Side-chain substitutions in a minibinder against a Pontibacter STAS/SEC14 domain-containing protein

Target sequence: MEGPRLKAGSWLPLCFCTLNFVLYIQLKNLDMNAIEQTQQAIYRAPKLNVYVTPALRVLTIQPKGNVPSAIYRAGMTAAAETAINSKLLHWLVNAKAGGIVTPADQIWTSDVIAPRLAAASCVRKMAFVEPDDLHTKLILEDMMNKASDLFSFEMQFFAHAQDALVWFTDTETDTCF

Starting binder, 75 residues: MRTFDFLGGELTEEQREELIEAAEEYFEEGSMEGLESLVRDLNDAAKRSPDGERYQEVWDEALDLRFELKERRAQ

A model of the two together, with the target as the first chain:
């Protein structure tokens, strides 16, 4: 019965492109509930949650509505300190249910938080999940475009948080010791 | 869309009233685009002006009108 020597071993090189595709599909199918179950809470307040997903080296900021300035600034400070101390790579703002940040808090973010992250953290990718409100989205987009002119962060908008997580796996620009 | 050459400088009371009147005019016309353009311009002015807090007060008022107009359209 047995045939002659079977030609073996050619499958691995053939699958290299498909391996990247399979990884992409697996990340697209991430269970968001399971990701939330592996999270470490950093700051919890009315209308603002900040947490880390250590396995993904992601810091997530999740506002709900308009966050009072004191809460906004305390949460963003804790987020920046955590990103620096834990050498996180990825900064995710889930702004889906978020409101509009005041001009004063926008200035503070640009003057205090972004420079700290640029100078002292490994963060270089910042993802923003689009707000449900179109006008809020347009204001946020304008703020991010102006920030990208001032700092070397790579910033992108996504309709869904899972798409941002896939984008974070693109290692082309990840440069932390 | 109306333009305001004084944005970003000191904000006089007359200029403040002009901005509020523009927001109210857009609201009465049902111009969502006008309110949104004004909110964006006030946001930028508040960030660069020595009177940033006063610009932010007008920005808050324009946003409230925009929110009210959006609710009326959802009826």
């Amino acid at each position: 019965m047995e045939g002659p020597r079977l030609k073996a071993g050619s499958w691995l090189p053939l699958c290299f492109c498909t391996l990247n595709f399979v990884l992409y599909i697996q990340l697209k199918n991430l269970d968001m509930n399971a990701i939330e179950q592996t999270q470490q809470a950093i700051y919890r307040a009315p209308k603002l949650n900040v947490y880390v997903t250590p396995a993904l080296r992601v810091l997530t900021i999740q506002p709900k509505g308009n966050v009072p300035s004191a809460i906004y600034r305390a949460g963003m400070t804790a987020a920046a300190e955590t990103a620096i101390n834990s050498k996180l790579l990825h900064w995710l703002v889930n702004a889906k249910a978020g409101g509009i940040v005041t001009p004063a808090d926008q200035i503070w973010t640009s003057d205090v938080i972004a420079p700290r992250l640029a100078a002292a953290s490994c963060v270089r990718k910042m993802a923003f999940v689009e707000p449900d409100d179109l006008h809020t989205k347009l204001i946020l987009e304008d703020m991010m475009n102006k920030a990208s002119d001032l700092f070397s962060f790579e910033m992108q908008f996504f309709a869904h948080a899972q798409d941002a997580l896939v984008w974070f796996t693109d290692t082309e620009t990840d440069t932390c010791f | 869309m109306r333009t305001f050459d004084f944005l970003g400088g000191e904000l006089t009371e007359e200029q403040r009233e002009e901005l509020i009147e523009a927001a109210e005019e857009y609201f009465e016309e049902g111009s969502m685009e006008g309110l949104e353009s004004l909110v964006r311009d006030l946001n930028d002015a508040a960030k660069r002006s020595p009177d940033g807090e006063r610009y932010q007060e007008v920005w808050d008022e324009a946003l409230d009108l925009r929110f009210e107009l959006k609710e009326r359209r959802a009826q």

The site on the target includes a largely nonpolar stretch from Ile100 to Ile107, with Pro103 at its center and polar Gln106 close by. Another stretch, from Asp133 to Lys146, mixes charged side chains with His135, Thr136 and Ile139. The binder faces this surface with its second and third helices.

All structures and changes in binding described here are computed predictions, not experimental observations. Each design makes substitutions in the running best, which is at first the starting binder.

1. How does Lys47Ala, in helix 2, compare with the start? It ranks far worse. Lys47 lies against the target's Pro103, Gln106 and Ile107 and hydrogen-bonds to Gln106, whereas the alanine design cannot be placed reliably on the target. Losing that packing probably outweighs any relief from the like charge of target Lys146.

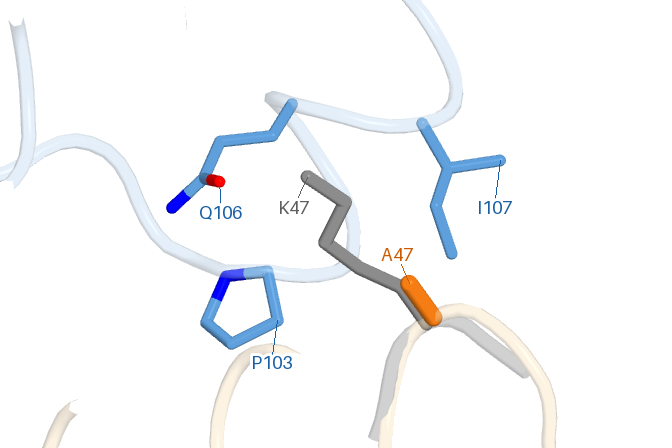
Lys47Ala is overlaid on the earlier pose, with the old side chain in gray, the new one in orange, and target Pro103, Gln106 and Ile107 in blue. These views use one predicted model apiece and draw its polar contacts as dashes; only those that persist from model to model count as bonds in the text.

2. What happens when Leu63Phe and Lys70Arg are combined in helix 3? The calculation strongly disfavors the pair. Leu63 originally touches target Ile100, and Lys70 forms a salt bridge with target Asp133, but no dependable complex emerges after the change. Arginine keeps the charge, so suspicion falls on the bulkier phenylalanine, although neither is tested alone.

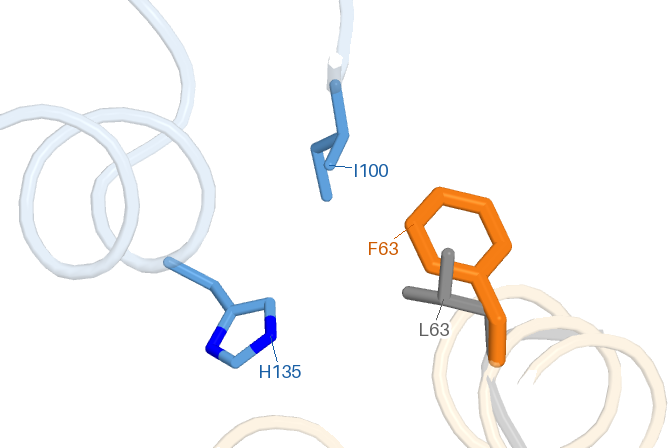
Leu63Phe is laid onto the earlier pose beside target Ile100 and His135.

3. How does Leu63Trp fare by itself? It is far inferior by the score, and its placement is uncertain. Tryptophan is hydrophobic but much larger than leucine. Together with the previous design, this suggests that the space beside target Ile100 suits an aliphatic side chain better than a rigid ring.

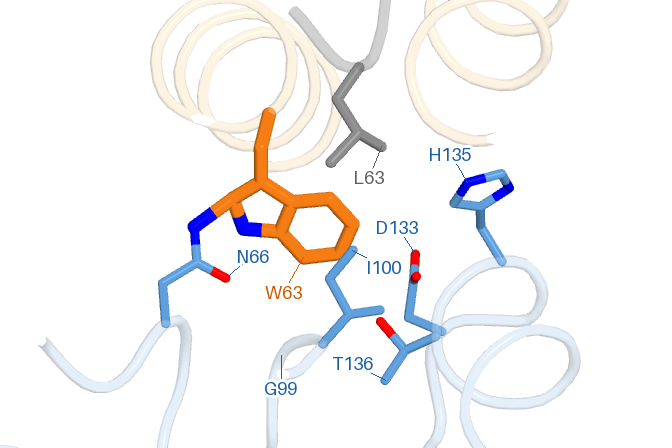
Leu63Trp appears among target residues including Ile100, Asp133, His135 and Thr136.

4. What is the effect of Arg66His with Lys70Met? The pair is predicted to be severely damaging. Both original helix 3 residues form salt bridges with target Asp133, and Arg66 also rests on target His135. The new design has no trustworthy pose, perhaps because Asp133 loses both positive partners at once.

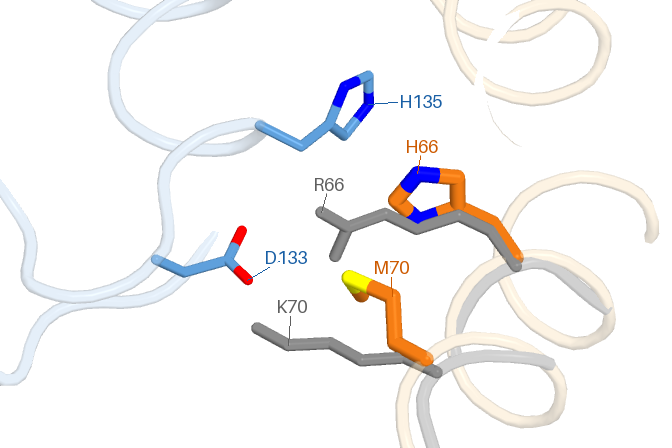
Arg66His and Lys70Met are overlaid on the earlier pose near target Asp133 and His135.

5. Where does Met32Leu, in helix 2, rank? It ranks better and becomes the running best. Neither side chain makes a consistent contact with the target here, so the contacts do not explain the gain.

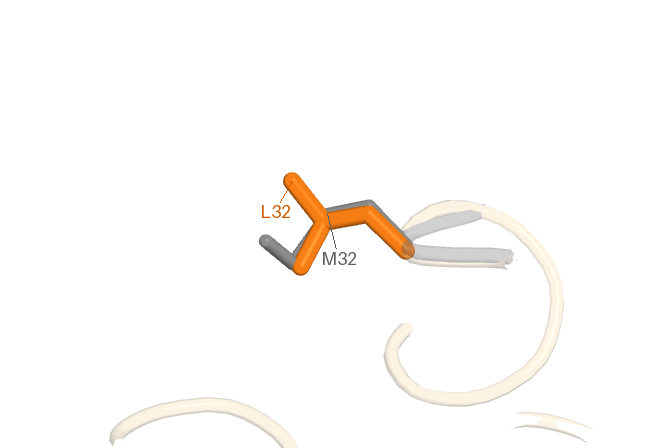
Met32Leu is shown with the old binder laid onto the new pose and no target residue near enough to draw.

6. What does Gln56Ser do in helix 3? The design is much inferior by the score. Glutamine lies against target Pro103 and hydrogen-bonds to the backbone of target Ala104. Serine is also polar but is probably too short to do the same, and no convincing binding arrangement is predicted.

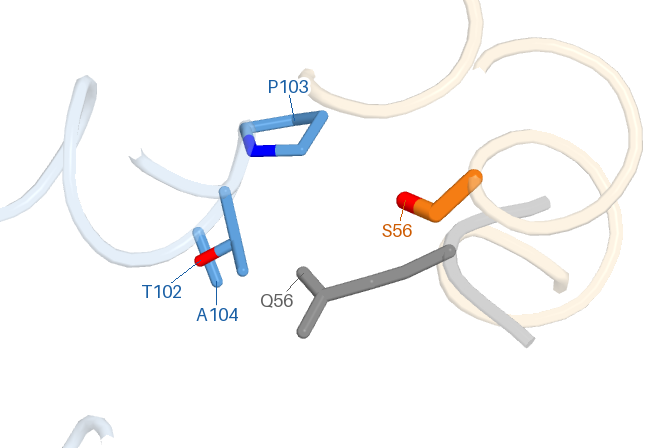
Gln56Ser is shown with target Thr102, Pro103 and Ala104.

7. How does Lys70Gln compare with the running best? It is predicted to be tolerated, without a gain, so Lys70 stays. The salt bridge with target Asp133 becomes a hydrogen bond. A neutral polar partner seems sufficient here, at least while the binder still has Arg66.

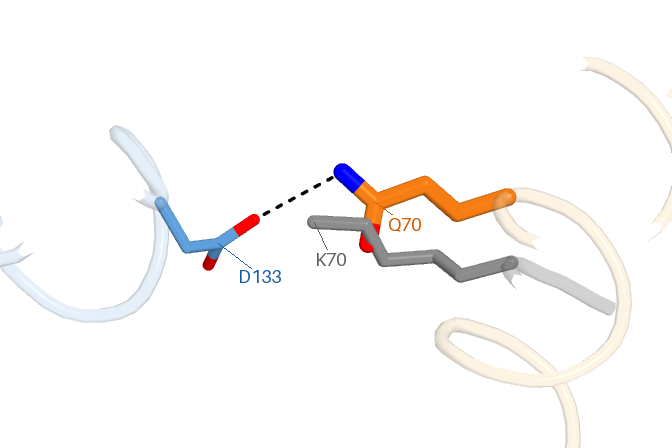
Lys70Gln is drawn beside target Asp133.

8. What follows from Glu36His and Asp44Glu together in helix 2? The design ranks about the same, and neither substitution is kept. Glu36 simply rests on target His135, while His36 also hydrogen-bonds to it and reaches target Leu138. Glu44 forms a salt bridge with target Lys146 but, like Asp44, sits near the negative charge of target Asp142. Added contacts need not improve a design.

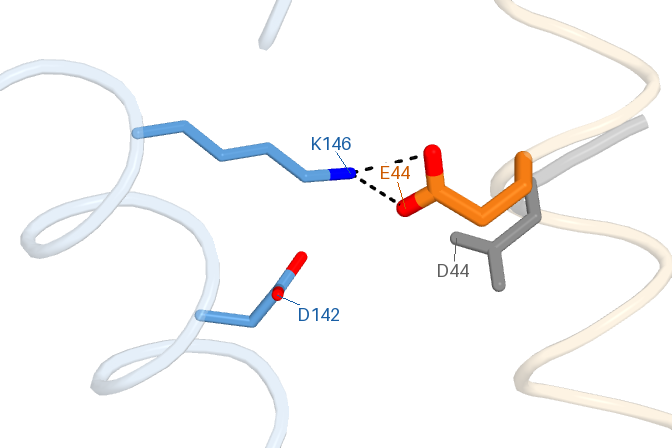
Asp44Glu is shown with target Asp142 and Lys146.

9. How does the calculation treat Lys47Ile? It favors the substitution, which joins Leu32 in the running best. Isoleucine keeps the packing against target Pro103 and Ile107, gives up the hydrogen bond to target Gln106, and removes a positive charge near target Lys146. Given the alanine result, nonpolar bulk appears to be what matters here.

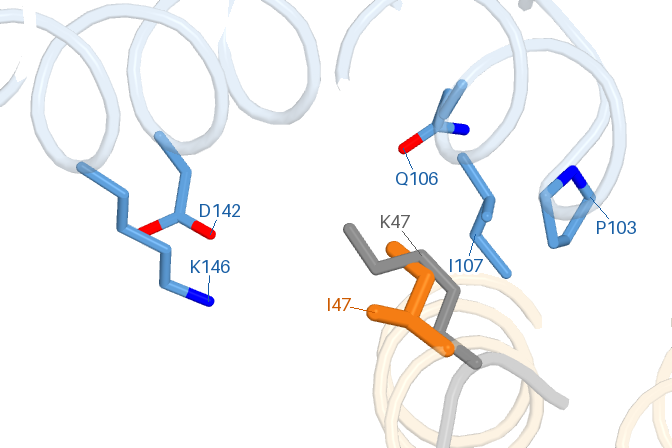
Lys47Ile appears with target Pro103, Gln106, Ile107, Asp142 and Lys146.

10. What is the outcome of Glu36Gln? It ranks far worse. Glutamine is nearly the same size as glutamate but uncharged, and both lie against target His135. The contacts leave this large drop unexplained.

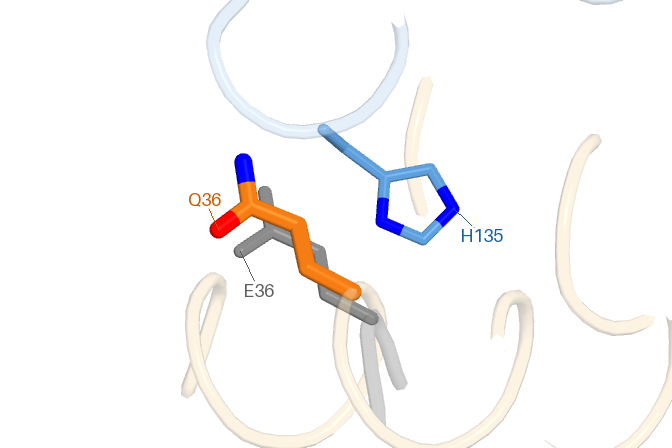
Glu36Gln is drawn next to target His135.

11. How do Glu36Asn and Arg66Phe fare together? The pair is predicted to be highly advantageous, and both are carried forward. Asn36 keeps the contact with target His135, hydrogen-bonds to its backbone and reaches target Ile139. Phe66 gives up the salt bridge with target Asp133 and lies against His135, Thr136 and Ile139. Elsewhere, binder Val39 shifts from His135 to Ile139, binder Leu32 meets His135, and binder Arg40 meets target Asp142. Better burial of nonpolar Ile139 may explain the gain, but neither substitution can be credited alone.

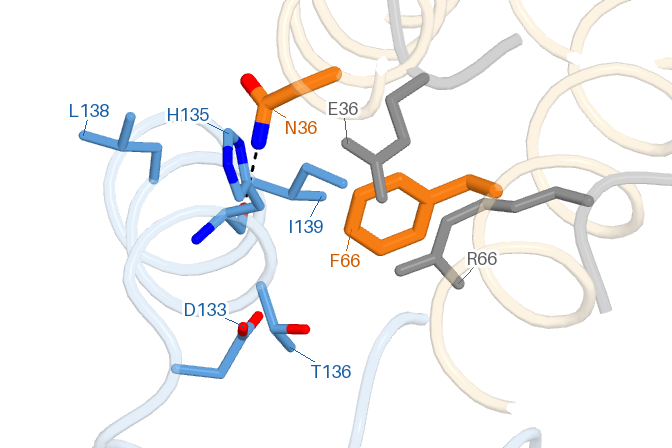
Arg66Phe and Glu36Asn are shown with target Asp133, His135, Thr136, Leu138 and Ile139.

12. What does Phe67Tyr do in helix 3? The design is about level by the score, so Phe67 remains. Phenylalanine sits against target Ile100, whereas tyrosine only grazes the target's Ile100 and Asn66. Close packing at this position may therefore matter little.

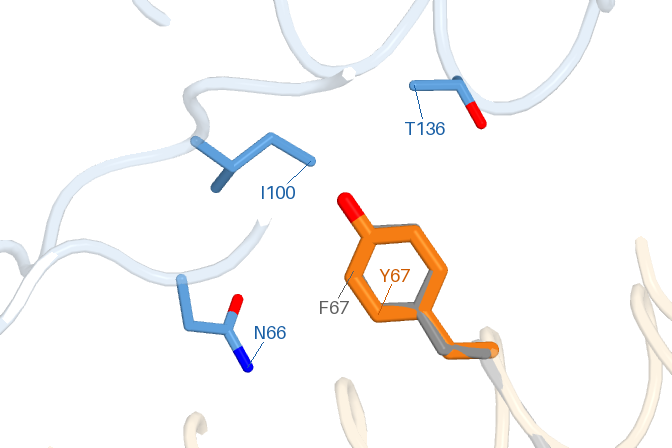
Phe67Tyr appears with target Asn66, Ile100 and Thr136.

13. Where does Asp60Ser, also in helix 3, rank? It roughly ties with the running best and is not adopted. Aspartate just brushes target Thr102, and serine makes no lasting target contact, as might be expected of a position at the rim of the interface.

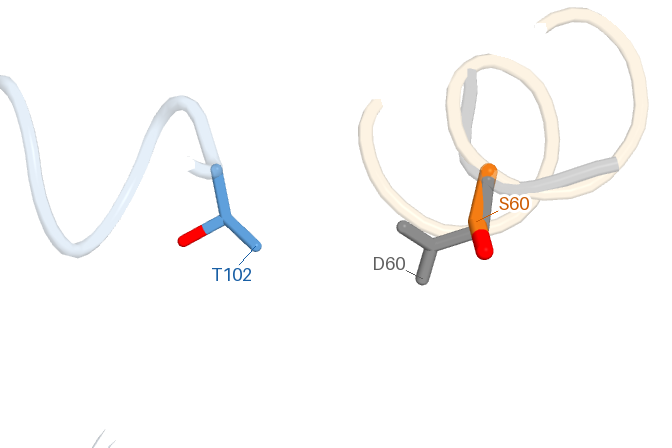
Asp60Ser is drawn near target Thr102.

14. What happens with Asn43Met in helix 2? It is heavily disfavored by the calculation. Asn43 hydrogen-bonds to target Gln106, and with methionine the binder has no well-defined placement. The longer, nonpolar side chain probably cannot replace that bond and may also crowd the site.

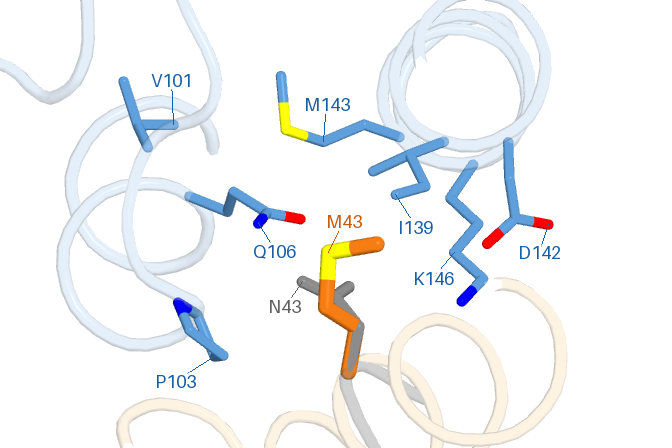
Asn43Met is overlaid on the earlier pose among target residues including Pro103, Gln106 and Ile139.

15. How does Leu32Phe compare? It is predicted to be tolerated but no better, and Leu32 is retained. Either side chain rests on target His135. The contacts of binder Arg40 with target Ile139 and of binder Asp44 packed against target Lys146 disappear, at no evident net cost.

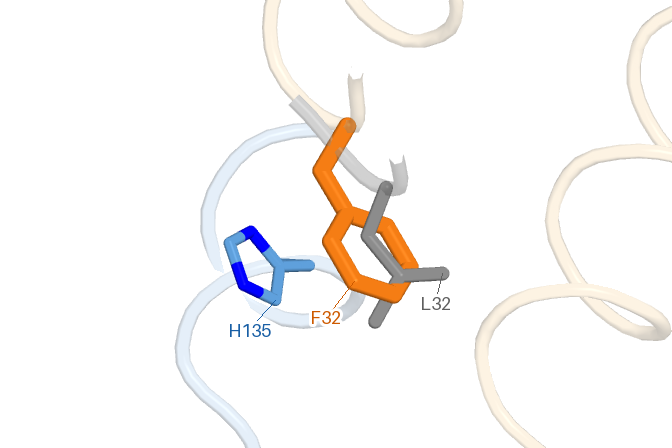
Leu32Phe is shown beside target His135.

16. What is the effect of Trp59Thr in helix 3? The design ranks far worse and is set aside. Tryptophan spreads across the target's Ile100, Val101, Thr102 and Pro103. Threonine is presumably too small to cover that surface, and no reliable complex is predicted.

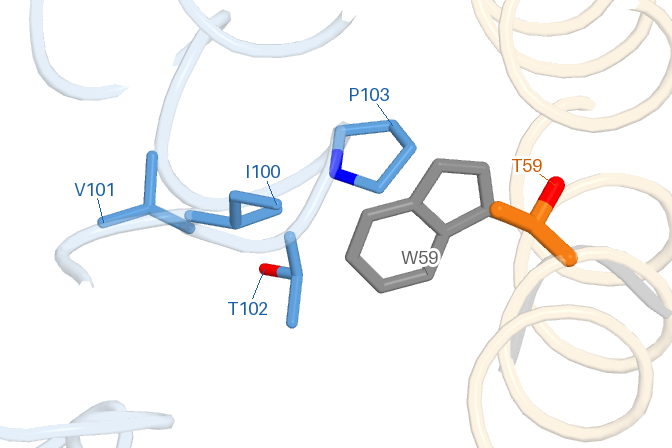
Trp59Thr is laid onto the earlier pose with target Ile100, Val101, Thr102 and Pro103.

The best design overall is design 11, which carries Met32Leu, Glu36Asn, Lys47Ile and Arg66Phe. It is far superior to the start by the score, and its interface is predicted with confidence.

Its sequence: MRTFDFLGGELTEEQREELIEAAEEYFEEGSLEGLNSLVRDLNDAAIRSPDGERYQEVWDEALDLFFELKERRAQ

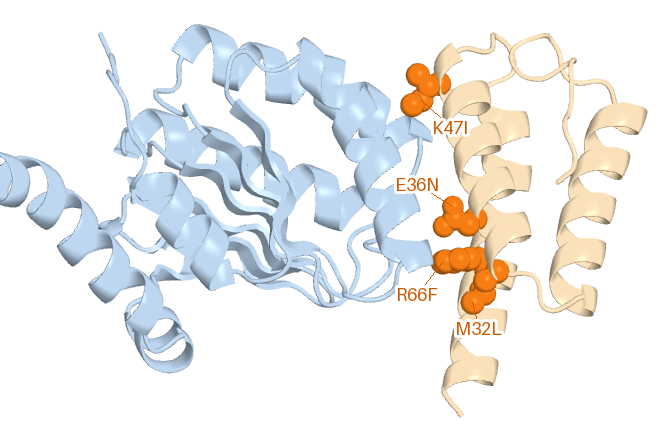
The final complex shows the target in pale blue, the binder in pale orange, and the side chains that differ from the start as orange spheres.

Against the target's Ile100 to Ile107 stretch, the predictions favor nonpolar binder side chains of particular sizes: a broad ring at Trp59, uncharged bulk at Ile47 and a moderate aliphatic group at Leu63. They also favor the amides of binder Asn43 and Gln56, which hydrogen-bond to target Gln106 and the target Ala104 backbone, respectively.

Around target His135 and Ile139, they favor the binder's short amide Asn36 paired with aromatic Phe66, and either leucine or phenylalanine at binder position 32. Lysine at position 70 supplies a partner for target Asp133, as glutamine can when Arg66 is present. Binder positions 60 and 67 accept the modest changes tried.

The predictions argue against small residues at binder positions 47, 56 and 59, a large ring at 63, methionine at 43, glutamine at 36, and the combination of histidine at 66 with methionine at 70.